Client: The target is a DUF2190 family protein: MFDTERWADEYLIPLPVKANAVIRQGALVMVSGGYAEEAGPGTGKIALGVAQEAVDNTGGTDGAKKVVVRRGVFRFENDPTDPVGPTELGKDVYATGPNTVGKTGTGRSKAGRALKVEPDYVWVEVW

The starting minibinder is: MRKLVDRFFESAESLDDALKTALNILINMKPDGKPTSGFIRALREYAEEHGLEAEFREIVRKAQ

A model of the two together, with the target as the first chain:
Amino acid sequence: MFDTERWADEYLIPLPVKANAVIRQGALVMVSGGYAEEAGPGTGKIALGVAQEAVDNTGGTDGAKKVVVRRGVFRFENDPTDPVGPTELGKDVYATGPNTVGKTGTGRSKAGRALKVEPDYVWVEVW
Amino acid sequence: MRKLVDRFFESAESLDDALKTALNILINMKPDGKPTSGFIRALREYAEEHGLEAEFREIVRKAQ
Repeated sequence: MFDTERWADEYLIPLPVKANAVIRQGALVMVSGGYAEEAGPGTGKIALGVAQEAVDNTGGTDGAKKVVVRRGVFRFENDPTDPVGPTELGKDVYATGPNTVGKTGTGRSKAGRALKVEPDYVWVEVW
Repeated sequence: MRKLVDRFFESAESLDDALKTALNILINMKPDGKPTSGFIRALREYAEEHGLEAEFREIVRKAQ
């Protein structure tokens, strides 16, 4: 048996949070315009990881709070209106909500790469 | 870190948006060496491959 240590330092990234954004623990976090928010529809957003703690920047300016996100492989809900299927294995999937991914990229931003697909869930490599 | 940097520039709305994101990550990373040095190296490598050396120097200067 080998106890190979993972390089954990490169999995956690601190990000400044958008004005008035509220980010729940466990939500996929995306950056646009340089500031973080929960993942959702829209183009041009950069997925950076899953929030390790809740952050509430209500009433705050851009960057008044920080969120630490973790990169890795995470299980998200499979969007029932645009489900990711086996044909998407190894391909990019797209955020449709803070904890939800779908297969269609039009009007959306990449969440990560699908590594395992279930009817209700998708395991996504969030890079 | 290099895959992260590649994703920045592939996903962002514009080059300026990607550069602002990179700057904000550098500013908010702790100066403990490990995350900052790996990210800086990846950013430099990307910049050298894509002709963005001036932009890379400016990001590093602004983050100091």

Consultant: All structures and binding changes here come from computer prediction, not laboratory measurement.

Client: Is K34Q in the binder bad news for binding?

Consultant: No, the prediction is neutral. Neither lysine nor glutamine keeps a steady hold on the target from this loop position, so the start remains the running best.

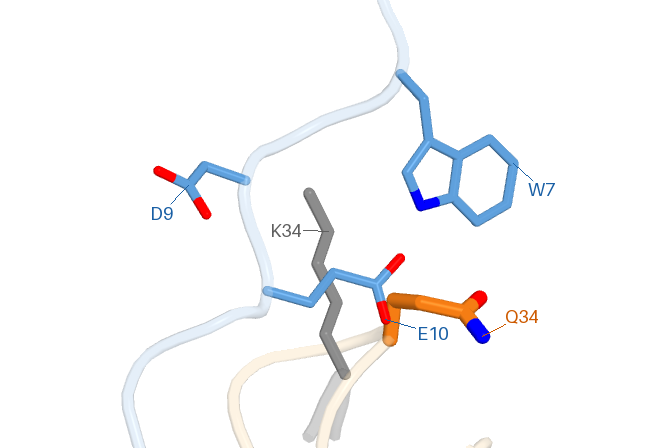
K34Q near target W7, D9 and E10, with the old side chain gray, the new one orange and target residues blue. Throughout, dashed lines are the polar contacts of just the one model drawn; only those that persist from model to model count as bonds in the text.

Client: Which direction does binding move with S11N?

Consultant: Nowhere; it is predicted to stay flat. Serine in the binder's first helix rests against target I46, while asparagine only grazes target G44, I46 and K110. That looser contact seems tolerable.

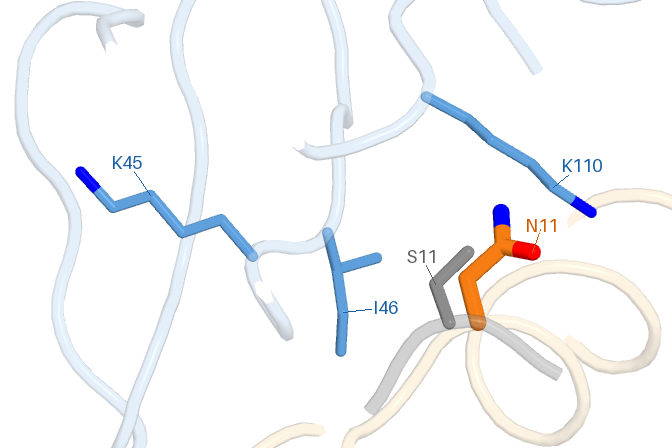
S11N beside target K45, I46 and K110.

Client: What verdict would you give N24Y+I25M?

Consultant: Unfavourable; predicted binding goes down. In the second helix, binder N24 lies against target P16 and hydrogen-bonds to the target's G34 backbone, while binder I25 meets target I13 and L15. The mutant cannot be placed reliably. Losing the amide or reshaping the hydrophobic fit could each be responsible.

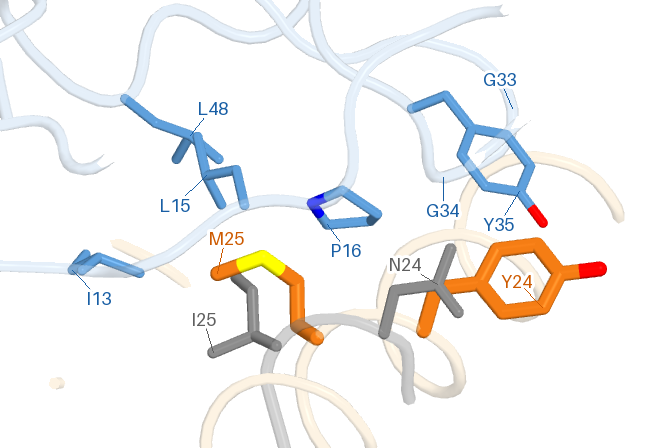
N24Y+I25M with target I13, L15, P16 and G34.

Client: Frankly, is R7N+K34R bad news?

Consultant: No, good news: predicted binding rises, and this becomes the running best. In the first helix, asparagine keeps arginine's contact with target W127 and adds a hydrogen bond to the target's A47 backbone. Binder R34 just brushes target W7. The short amide's new bond is a plausible cause, though neither replacement is tested alone.

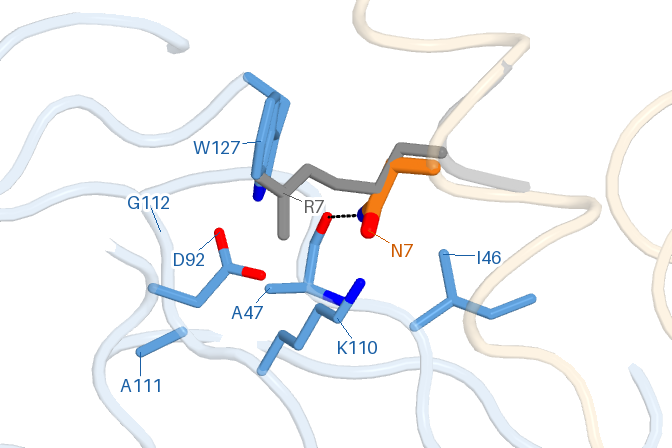
R7N with target I46, A47 and W127.

Client: Which way does P35H move binding?

Consultant: It stays level in the model, so proline remains. This binder loop residue gives up packing against target D9 and E10 for histidine's glancing contact with target W7 and D9, apparently at little cost.

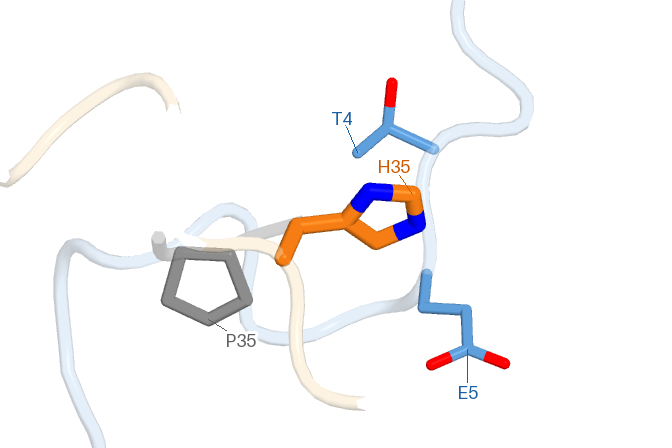
P35H near target T4 and E5.

Client: Your verdict on F8S+T21Y?

Consultant: Very unfavourable; expected binding falls steeply. Binder F8 covers target I46 and L48, and binder T21 fits against target V31 and I46. The mutant has no dependable bound arrangement. Serine may leave this hydrophobic patch exposed, while tyrosine may be too large for threonine's space.

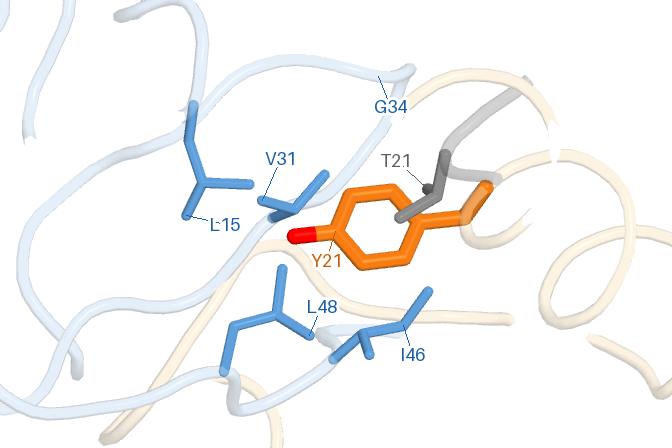
T21Y among target L15, V31, I46 and L48.

Client: Does S11P+E13Q spell trouble?

Consultant: Yes, predicted binding suffers. Binder S11 sits against target I46, and binder E13, in the following loop, skims target T43 and G44. How the mutant docks is uncertain. Proline may distort the end of the helix, but its effect cannot be separated from the lost charge.

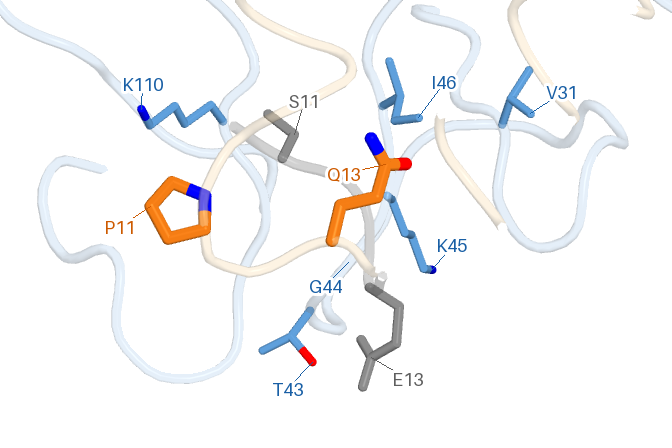
S11P+E13Q beside target T43, G44 and I46.

Client: Where does binding go with N7F+E10W?

Consultant: Sharply downward, by prediction, with no trustworthy placement. Phenylalanine cannot reproduce binder N7's side-chain hydrogen bonding, and tryptophan cannot keep binder E10's salt bridge to target K110. Lost polar partners or added bulk on the first helix could explain the drop.

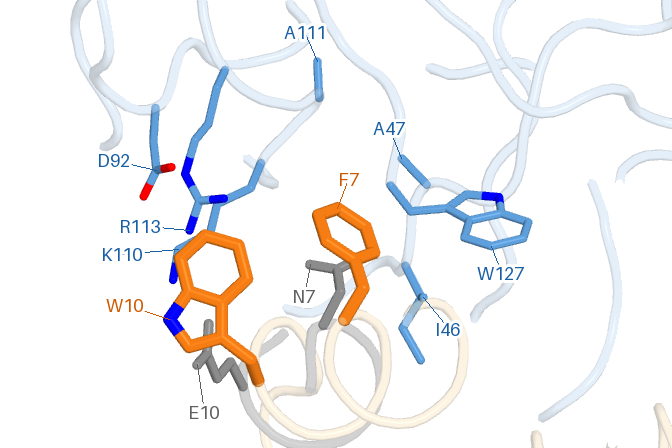
N7F+E10W with target A47, K110 and W127.

Client: How would you judge N7D+E13S?

Consultant: Unfavourable; modelled binding declines, and the new contacts are uncertain. Aspartate resembles asparagine in shape, but its side chain cannot donate a hydrogen bond to the target's A47 backbone. That may matter more than binder E13's faint contacts, though both change together.

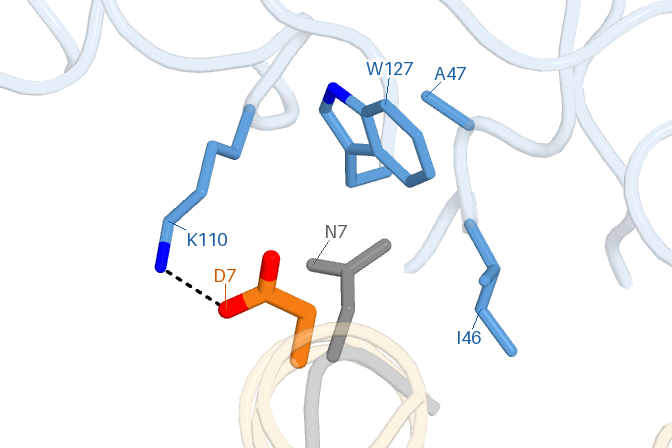
N7D with target A47, K110 and W127.

Client: Is R34F bad news for binding?

Consultant: No, predicted binding rises, giving a new running best. Arginine only grazes target W7, whereas phenylalanine settles against target L12, P14 and V68. The ring seems to anchor the loop on a hydrophobic patch that lysine, glutamine and arginine leave unused. Binder D32 also gains a salt bridge to target K66.

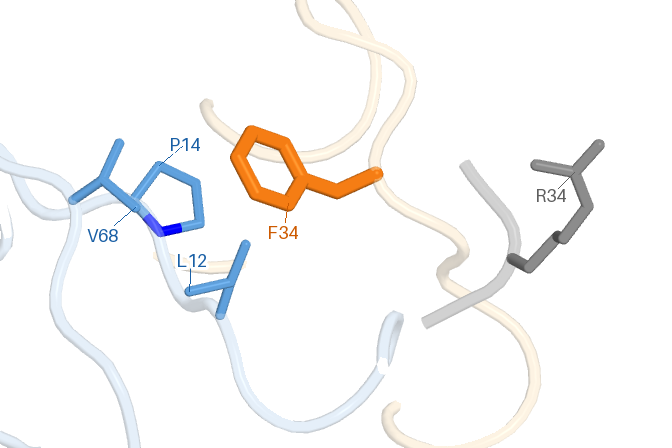
R34F with target L12, P14 and V68.

Client: Which direction with E10M+G38N?

Consultant: Far downward in the prediction. Methionine loses the salt bridge to target K110 and finds no steady partner, while N38, in the binder's third helix, gains only a light touch on target W7. Binder L4 also loses target L48, and binder F34 loses target V68, so the harm may extend beyond the missing charge.

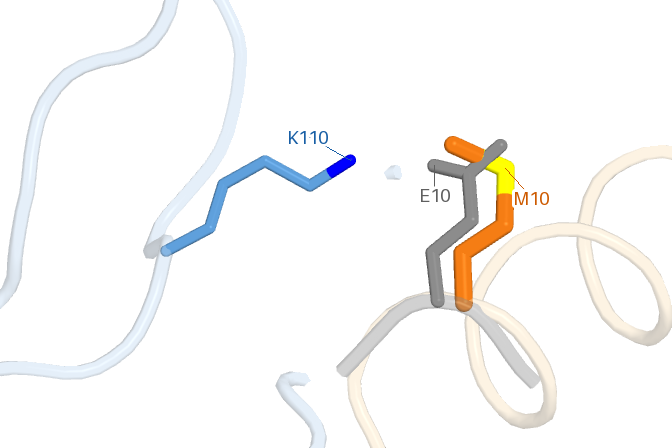
E10M beside target K110.

Client: What is the verdict on S11N+K20P?

Consultant: Strongly unfavourable; computed binding plunges, leaving no reliable docking. Binder K20 lies against target G33 and G34 and hydrogen-bonds to the G33 backbone. Since S11N alone is neutral in an earlier background, suspicion falls on proline, which removes lysine's reach and may disturb the second helix.

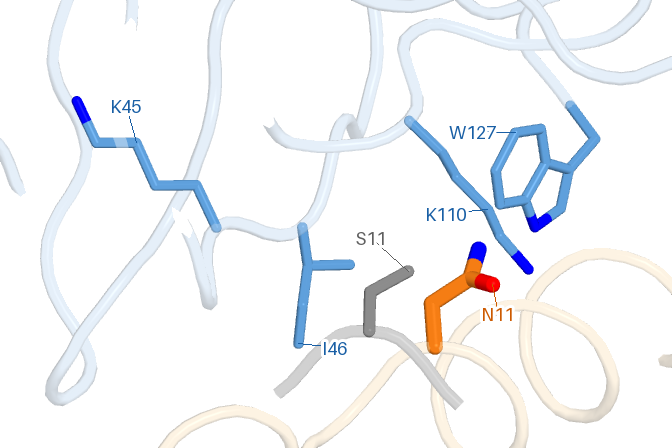
S11N near target K45, I46, K110 and W127.

Client: Plainly, does M29R hurt?

Consultant: Yes, predicted binding suffers badly. Methionine in the second helix presses against target P14, which arginine hardly touches. Binder N28 also loses target P14, and binder D32 loses its salt bridge. New contacts elsewhere do not compensate, suggesting that a charged side chain suits this nonpolar spot poorly.

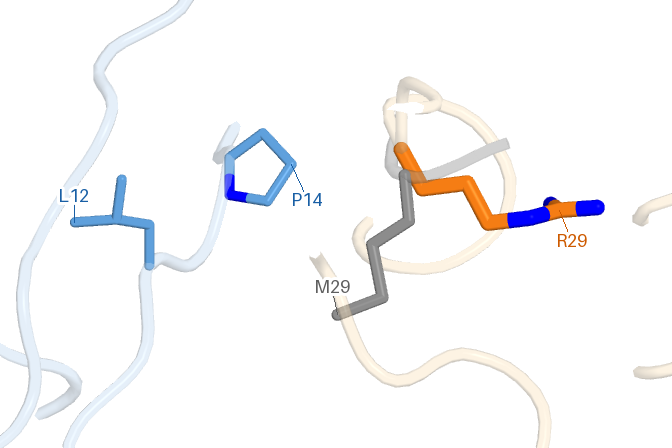
M29R beside target L12 and P14.

Client: How does binding move with S11N+N28A?

Consultant: It is expected to stay flat, so neither replacement is kept here. Alanine retains asparagine's contact with target P14, and its backbone hydrogen-bonds to target K66; binder N11 only skims target I46 and K110. Binder E10's salt bridge disappears too, suggesting that it is dispensable.

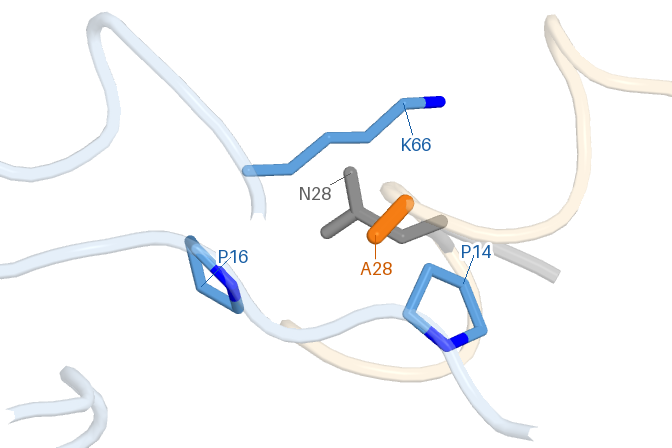
N28A with target P14, P16 and K66.

Client: Your verdict on K3R+F8V?

Consultant: Favourable; predicted binding goes up, and both join the running best. In the first helix, arginine keeps lysine's salt bridge to target E125, still near the like-charged target R113, and adds packing against target W127. Valine keeps target I46 but gives up target L48. Arginine's flat end suits an aromatic neighbour, but other contacts vanish, including binder N7's with W127, so the gain is only partly explained.

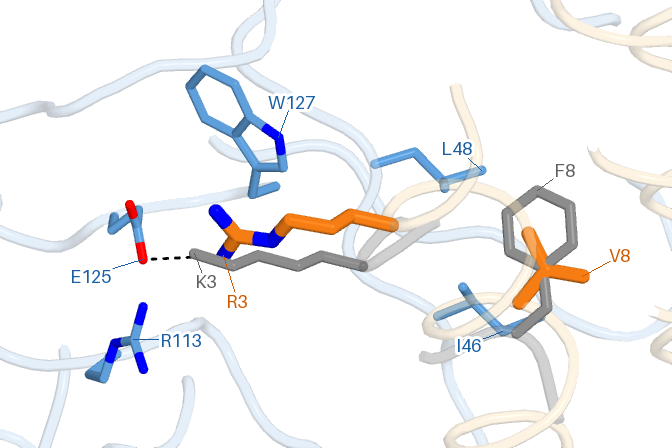
K3R+F8V with target I46, L48, R113, E125 and W127.

Client: Is N28A+P31E bad news?

Consultant: No, modelled binding rises, and both carry forward. Binder P31 has no steady partner, whereas glutamate lies along target K66 and forms a salt bridge with it. Alanine keeps target P14 and trades target P16 for K66. The charge pair is the likelier contributor, given the flat result for S11N+N28A, though alanine may make room for it.

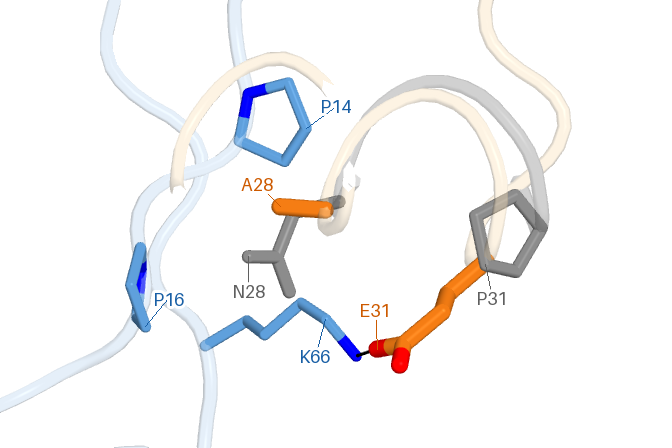
N28A+P31E with target P14, P16 and K66.

Client: Which way does binding go with A28M+F34W?

Consultant: Downward, the prediction says. Methionine adds contacts with target L15 and P16, and tryptophan adds target I13, but binder E31 loses its packing and salt bridge with target K66. The extra bulk may displace a more useful interaction.

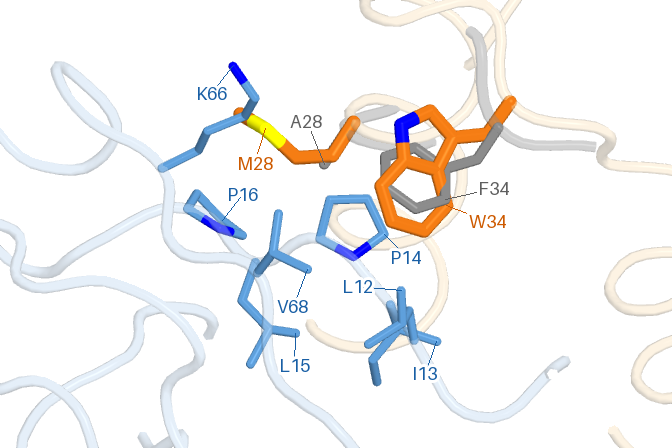
A28M+F34W among target L12, I13, P14, L15, P16, K66 and V68.

Client: Which design ranks highest overall?

Consultant: The one carrying K3R+R7N+F8V+N28A+P31E+K34F, predicted to bind far better than the start: MRRLVDNVFESAESLDDALKTALNILIAMKEDGFPTSGFIRALREYAEEHGLEAEFREIVRKAQ

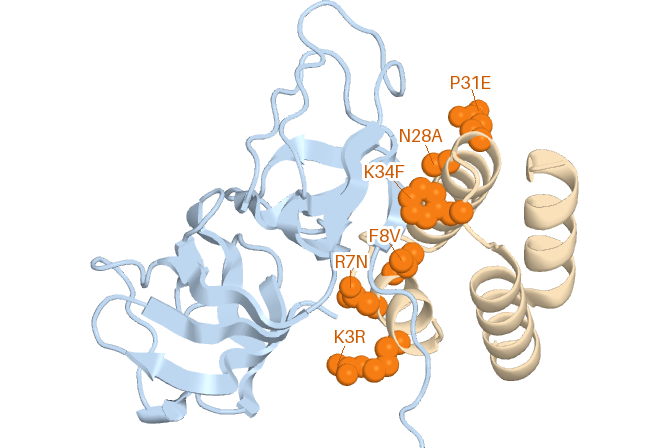
The final complex, with the target pale blue, the binder pale orange and side chains that differ from the start as orange spheres.

Client: What does this target want from a binder?

Consultant: The predictions favour closely fitted, largely nonpolar cover for its strands: binder V8 and T21 on target I46, binder I25 on target L15, binder M29 on target I13 and P14, and phenylalanine at binder position 34 on target L12, P14 and V68.

Around that, they favour specific polar partners. Asparagines at binder positions 7 and 24 bond to the target backbone at A47 and G34, and binder K20 does so at G33. Binder R3 meets target E125 and W127, while acidic binder residues 31 and 32 pair with target K66 beside a small residue at binder position 28.

They disfavour arginine at binder position 29. With less certainty, because these replacements come in pairs, they also argue against proline at 11 or 20, aspartate or phenylalanine at 7, serine at 8, and bulky side chains at 10, 21, 24 or 28.